Substitutions in a nanobody designed against an HPr family phosphocarrier protein

The target is an HPr family phosphocarrier protein from a Lachnospiraceae bacterium.

Target sequence: MTDIPVLLNDKDQIEKFVQINSSLECQVDVSDGRISINGKSIIGLLSLSLFDPLHVSLIGENINVSKVVSAYKKYNLIA

Starting nanobody, numbered sequentially: QVQLVESGGGLVQPGGSLRLSCAASGFTFSIIIMGWYRQAPGKQRELVARFSSNGRTQYADSVKGRFTISGDNAKNTVYLQMNSLKPEDTAVYYCNALVFILSSDSGIEDYWGQGTQVTVSS

Co-folded model of the target and the binder:
């Protein structure tokens, strides 16, 4: 089970986060501790508490988690 | 289209208070984040305070305990109550709104007000 901490503070970070997630074959769940939403949906993401760290879960088999973490780091998304 | 109109700036003595207002007008589908930035002469624009439509707030360390941001979603208006003002708070204060617009490629757009001057001087 993955739990990647992500922090989204501006428009560019929100857009890059959704773009990366949408490129993944696996299911991407994002939680603010209160609710969980589809991390590929920008509308869903906007219902989360954006000023606190979010928790990303990658759901599926044979997921290269370190590649996803590297993509998030490239755009300064890791909390 | 969305327009942001700031009000409430002015000249005030140290220790005084001001309340800034920012009203968004026009058609707005959803406001995501709304708040205040400031820019003093010779400095870069910095975050002062902002809130999300979900009720979360964020403050610059330099204003915590002195400034309070609040919003009225029914009026598309944000307020900044500024207490215990200091000369270093002197700046142009800009309202900012991050909104969701269904017809945009990303769905997300930034809007900025024209700014209102706050001067704290004896």
């Amino acid at each position: 089970m993955t739990d990647i901490p992500v922090l989204l503070n501006d428009k560019d970070q929100i857009e890059k986060f959704v773009q990366i997630n949408s490129s993944l074959e696996c299911q991407v769940d994002v939680s603010d501790g209160r609710i969980s939403i589809n991390g590929k949906s920008i509308i869903g993401l906007l219902s989360l508490s954006l000023f606190d760290p979010l928790h990303v879960s990658l759901i599926g088999e044979n997921i290269n988690v370190s590649k996803v973490v590297s993509a998030y780091k490239k755009y300064n998304l890791i909390a | 289209q969305v327009q942001l109109v700031e009000s409430g700036g002015g000249l005030v003595q140290p220790g005084g208070s001001l309340r800034l207002s920012c009203a968004a007008s026009g058609f707005t589908f959803s406001i995501i984040i709304m708040g205040w930035y400031r820019q003093a002469p010779g400095k870069q624009r910095e975050l002062v305070a902002r809130f999300s439509s979900n009720g979360r707030t964020q403050y610059a360390d330099s204003v915590k305990g002195r400034f309070t941001i609040s919003g009225d979603n029914a009026k598309n208006t944000v307020y900044l109550q500024m207490n215990s003002l200091k000369p270093e708070d002197t700046a142009v204060y800009y309202c900012n709104a991050l909104v969701f617009i269904l017809s945009s490629d990303s769905g997300i757009e930034d809007y900025w007000g024209q700014g209102t001057q706050v001067t704290v001087s004896s």

All structures and binding effects here were computed from a model's assessment of the interface, and none was measured.

Trial 1. I108->V in CDR3 had a negative predicted effect. The isoleucine had rested against target K11, I14 and I42, and with valine the nanobody could not be placed reliably. Losing just a methyl group suggested that this largely nonpolar patch needed the longer side chain.

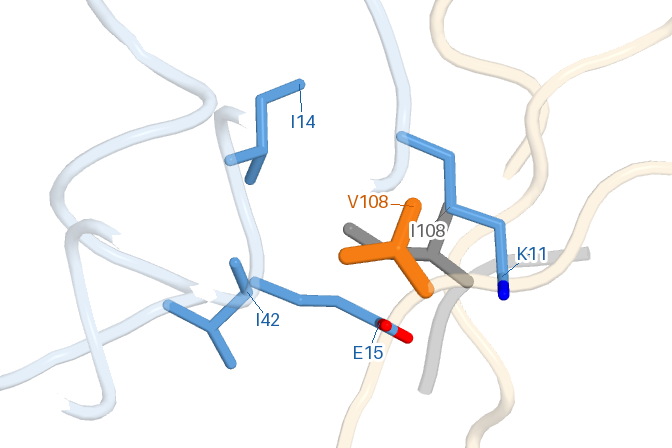
I108->V beside target K11, I14, E15 and I42, with old side chains gray, new ones orange and target residues blue. Throughout, dashed lines are the polar contacts of just the one model drawn; the description keeps to bonds found in a majority of the models.

Trial 2. I32->E + S52->P + Q58->K was predicted to be deleterious, and the binding mode became uncertain. Binder I32 in CDR1 had touched target L46, while S52 and Q58 in CDR2 had flanked target F51. Charges beside these hydrophobic residues, or proline's backbone constraint, could have been responsible.

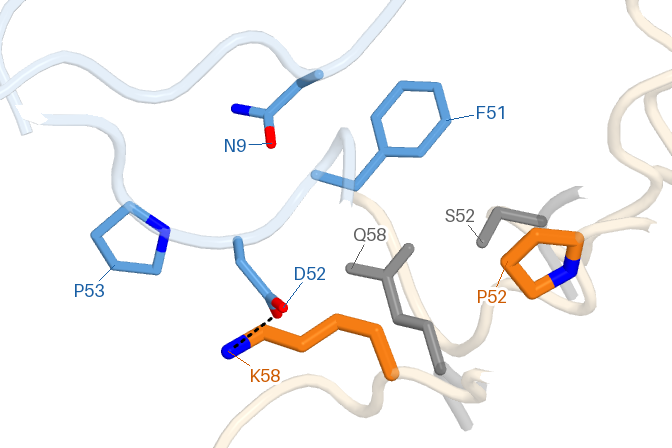
Q58->K and S52->P with target N9, F51, D52 and P53.

Trial 3. For I32->V + L98->F + F100->Y, the predicted effect was negative. In CDR3, L98 had lain against target K11, and F100 against target I43 and L46. The variant gave no dependable complex, so the reshaped side chains could not be judged separately.

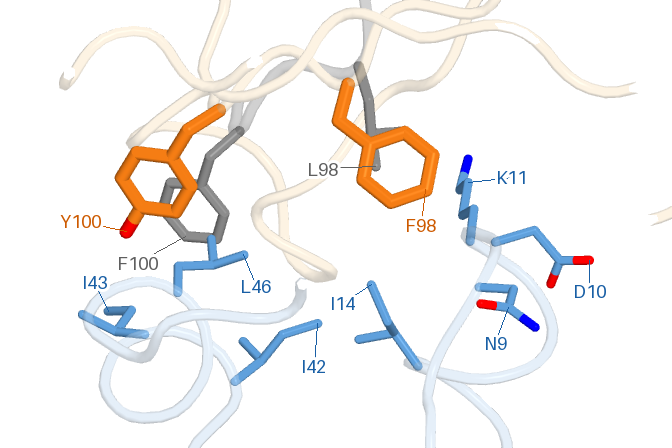
L98->F and F100->Y near target K11, I43 and L46.

Trial 4. I32->F + S106->Y + D110->K was predicted to be deleterious, with no clear docking geometry. In CDR3, S106 had hydrogen-bonded to target E15, and D110 had grazed target K11. Aromatic bulk or lysine facing lysine may have interfered.

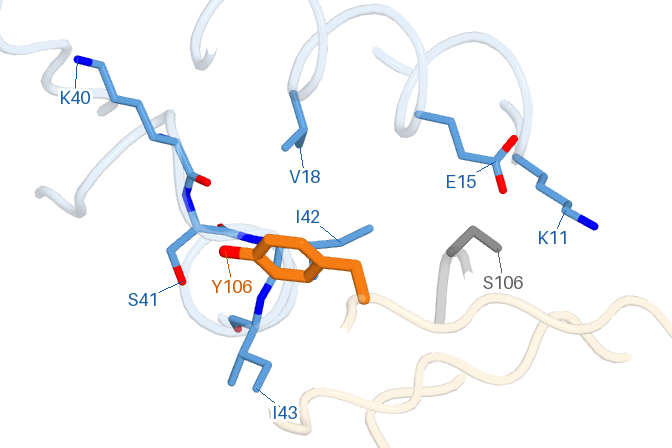
S106->Y, overlaid on the earlier design's pose, near target E15, V18 and I42.

Trial 5. I32->F alone also had a negative predicted effect and left the placement uncertain. The space beside target L46 apparently suited isoleucine better than a rigid ring, which could have sufficed to explain trial 4.

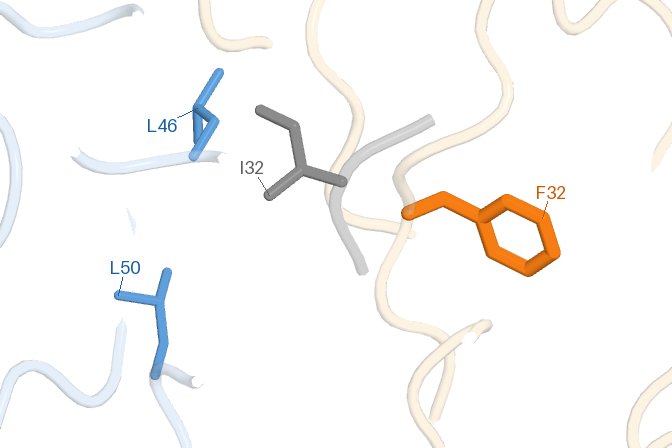
I32->F beside target L46 and L50.

Trial 6. The predicted effect of S52->I + N54->Q + L98->D was negative, and no reliable pose emerged. N54 in CDR2 had hydrogen-bonded to the backbone of target L48, a bond that a longer amide might overshoot. The other substitutions added bulk beside target F51 and removed leucine's packing against target K11.

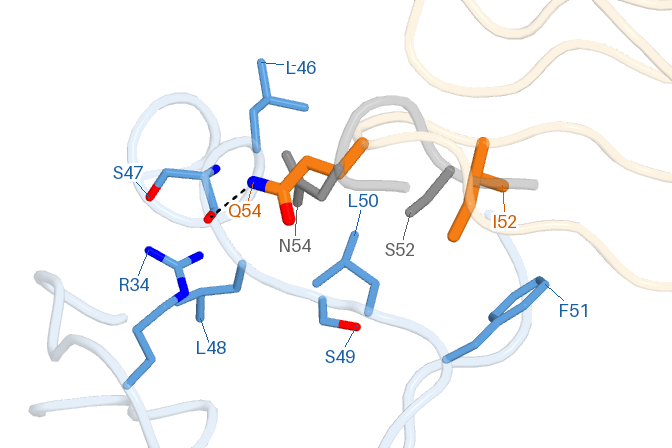
N54->Q and S52->I near target L48, S49 and F51.

Trial 7. L102->R in CDR3 was predicted to be beneficial, and this variant became the incumbent. Neither side chain touched the target consistently. Elsewhere, binder R50, N54 and R56 gained packing against target N9, S49 and D52, respectively. The effect was presumably indirect, since no contact at 102 explained it.

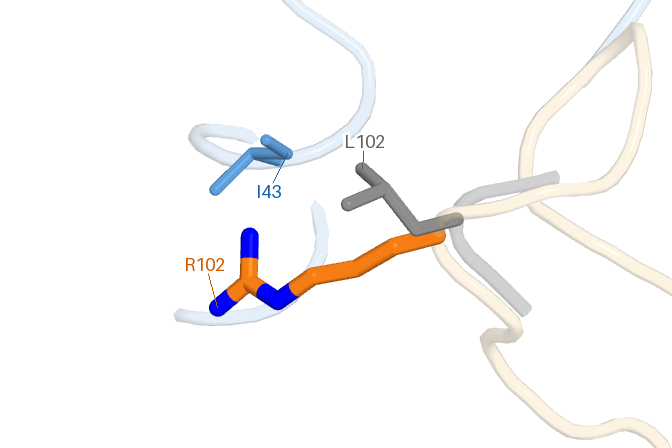
L102->R shown with target I43.

Trial 8. S52->Y + L98->E + I108->P had a strongly negative predicted effect, with no trustworthy pose. Binder I108 had covered target K11, I14, E15 and I42, which proline probably could not do. Tyrosine beside target F51 and glutamate beside target K11 may also have contributed.

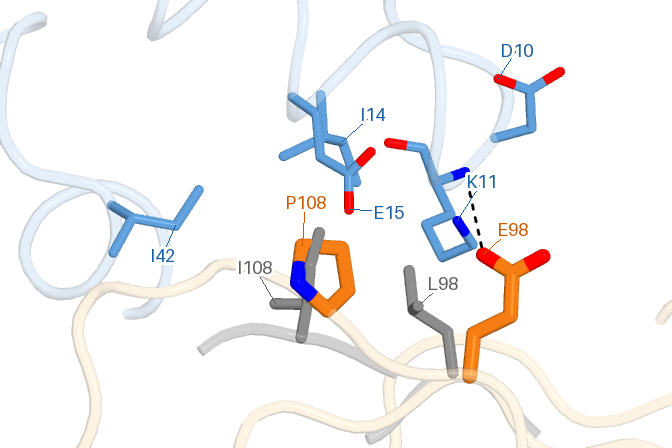
I108->P and L98->E near target K11, I14 and I42.

Trial 9. R50->K + L98->I + D110->G was predicted to be strongly deleterious, leaving the interface unresolved. R50 in CDR2 had bonded to the backbone of target N9 and leaned on target F51. Binder L98 and D110 had both contacted target K11, and glycine removed the acidic side chain there.

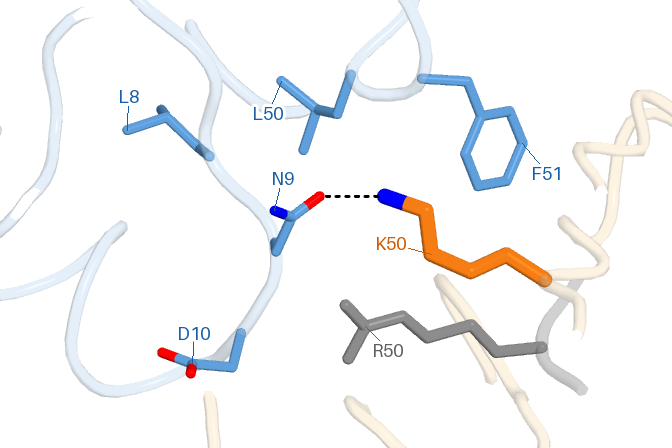
R50->K near target N9, L50 and F51.

Trial 10. For F51->L + R56->P + L98->F, the predicted effect was strongly negative, and docking was unreliable. The binder's own F51 had only brushed target F51, but R56 had packed against that ring and formed a salt bridge with target D52. Proline could not supply that bridge and may have distorted CDR2.

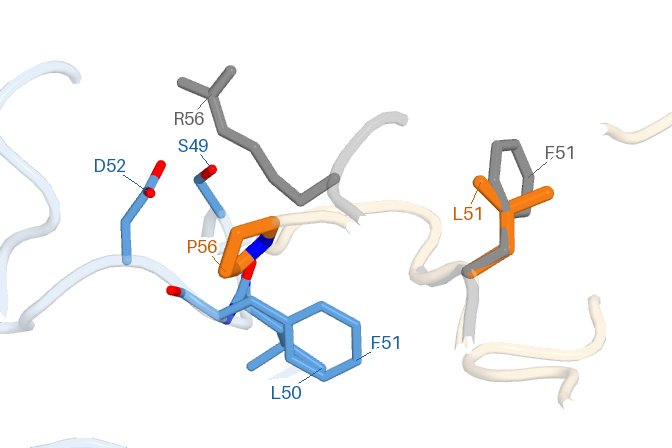
R56->P and F51->L, overlaid on the earlier design's pose, near target F51 and D52.

Trial 11. I33->M + R50->K + L98->I was predicted to be deleterious, although the complex stayed defined. M33 in CDR1 kept isoleucine's contacts with target L50 and F51 and reached target N9. K50 retained the backbone bond to N9 but lost packing there, I98 added target D10, and binder N54 lost its packing on target S49. Trial 9 shared the last two substitutions, so its larger loss may have involved D110->G.

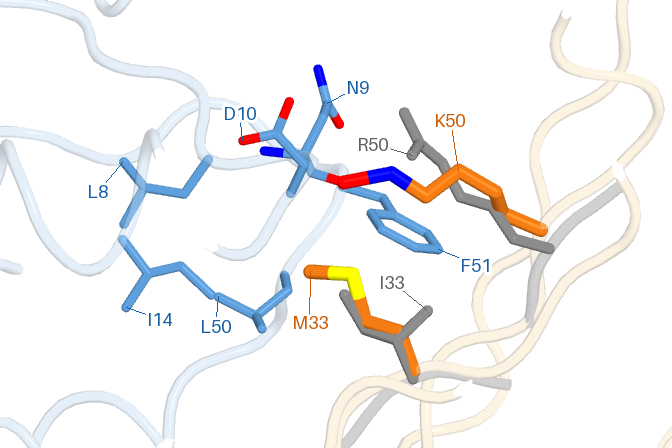
I33->M and R50->K near target N9, L50 and F51.

Trial 12. I33->A was predicted to be neutral and was not kept. Alanine lost target L50 and hardly reached target F51, and binder S52 and R56 also lost their packing on that ring. A new hydrogen bond from binder Q58 to the backbone of target F51 may have compensated.

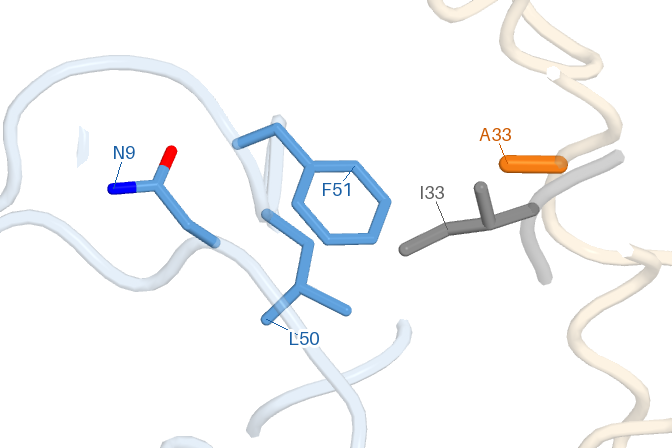
I33->A with target N9, L50 and F51.

Trial 13. F51->V + S52->I + F100->L had a strongly negative predicted effect and no credible pose. Leucine replaced the ring lying on target I43 and L46. As in trials 2, 6 and 8, the small serine beside target F51 was also replaced, hinting at limited room, though that was never tested alone.

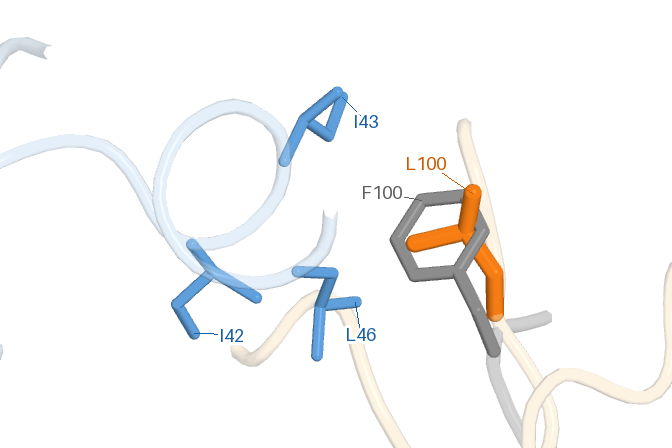
F100->L near target I42, I43 and L46.

Trial 14. The predicted effect of F51->I + R56->Q + F100->Y was positive, making this the incumbent. Q56 traded the salt bridge for hydrogen bonds to target D52 and the backbone of target F51, and packed against target S49 and F51. Binder I51 remained peripheral, and Y100 kept target I43 and L46. A neutral amide plausibly suited this target loop, but its contribution was not isolated.

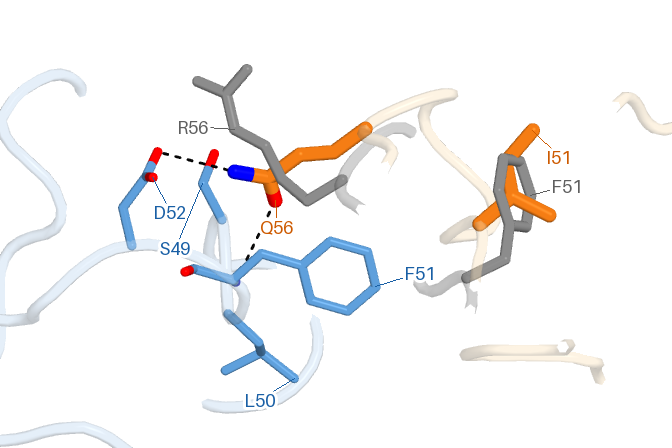
R56->Q and F51->I near target S49, F51 and D52.

Trial 15. I51->V + Y100->M + S106->N was predicted to be beneficial and was carried forward. N106 gave up serine's bond to target E15, instead bonding to the backbone of target K40 and I42 and contacting V18, S41 and I42. M100 shifted from target L46 toward I42 while keeping I43, and V51 stayed marginal. Binder S53 and N54 gained bonds to the backbone of target L46 and L48, respectively. This added backbone bonding may have underlain the gain.

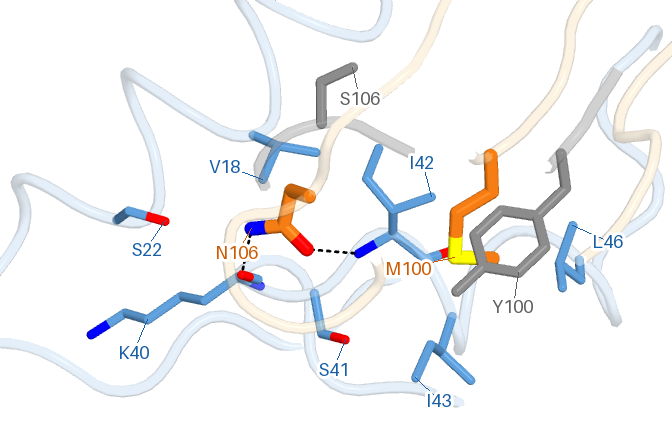
S106->N and Y100->M near target V18, K40, S41, I42 and I43.

Trial 16. S30->R + M100->F + N106->S had a neutral predicted effect, so the incumbent stayed. R30 in CDR1 made no lasting contact, F100 lay on target I43 and L46, and S106 returned to target E15. Binder I108 gained packing on target L46 as S53 lost its bond there. The two CDR3 arrangements seemed comparable, arguing against N106 being essential.

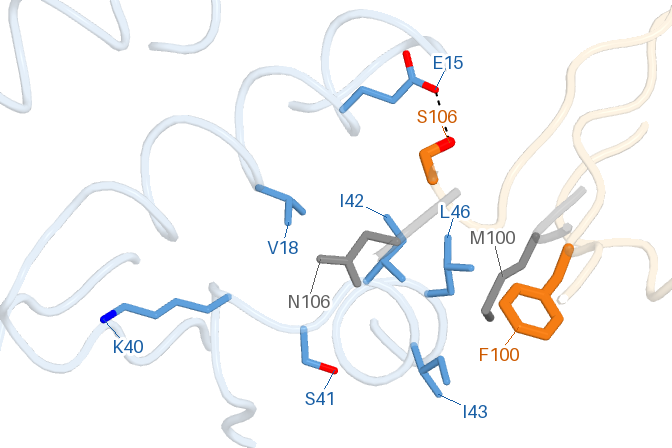
N106->S and M100->F near target E15, I42, I43 and L46.

Trial 17. I32->W + E109->Y + D110->Y was predicted to be strongly deleterious, and the pose became indeterminate. Tryptophan beside target L46 echoed the bulky substitution of trial 5. The tyrosines also removed CDR3's negative charges near target K11, where D110 had packed and E109 had made only a faint contact.

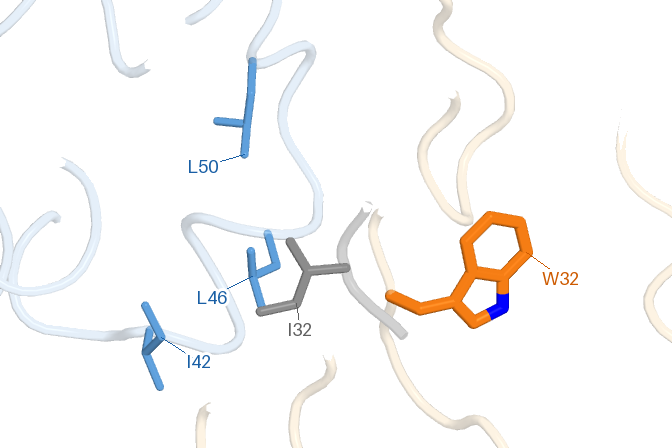
I32->W near target I42, L46 and L50.

Trial 18. S30->R + V51->L + M100->F was predicted to be neutral and was not retained. R30 only grazed target I43, and L51 only grazed target F51. F100 again exchanged target I42 for L46, while binder I108 gained L46, S53 lost its backbone bond and N106 lost target V18. These changes apparently balanced out.

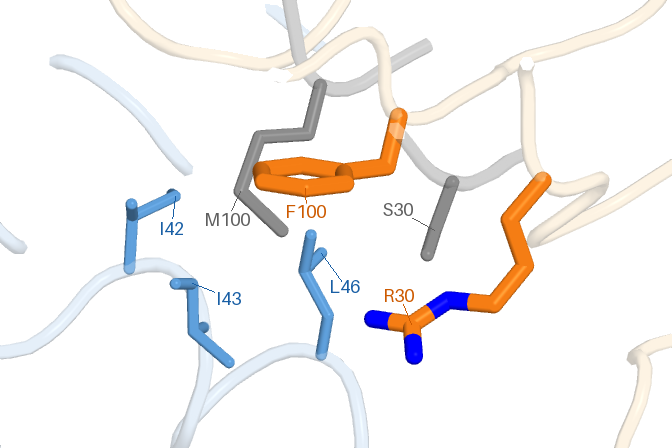
M100->F and S30->R near target I42, I43 and L46.

The best design came from trial 15 and carried F51->V + R56->Q + F100->M + L102->R + S106->N relative to the start. Its predicted binding was far better than the starting design's, with moderate confidence in the modelled interface.

Final sequence: QVQLVESGGGLVQPGGSLRLSCAASGFTFSIIIMGWYRQAPGKQRELVARVSSNGQTQYADSVKGRFTISGDNAKNTVYLQMNSLKPEDTAVYYCNALVMIRSSDNGIEDYWGQGTQVTVSS

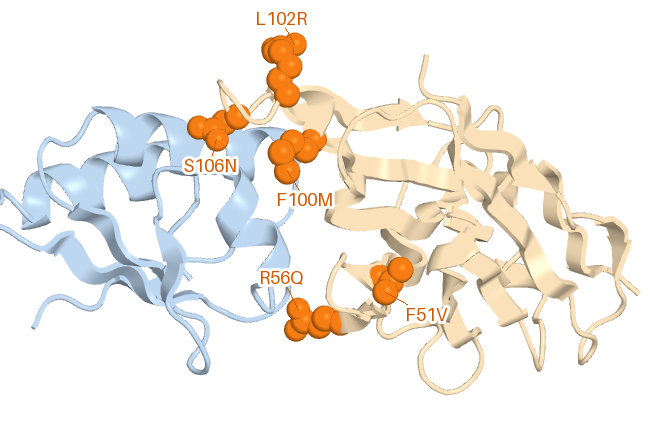
The final complex, with the target pale blue, the binder pale orange and side chains that differ from the start as orange spheres.

Overall, the predictions favored well-fitted hydrophobic side chains on the target's helices: isoleucine at binder 108 against target K11, I14 and I42, isoleucine at 32 against target L46, and methionine or an aromatic at 100 against target I43. Around target F51 and its neighbors, they favored arginine at binder 50, serine at 52, and polar groups at 53, 54 and 56 that could bond to exposed backbone. Asparagine or serine served at 106, and binder 33 and 51 showed some tolerance. Arginine at 102 was favored without a steady contact.

The clearest changes to avoid were shortening binder I108 and placing a ring at 32. Replacing binder S52, L98 or D110, or introducing proline into the contact loops, always accompanied a predicted loss, though only in combination with other substitutions.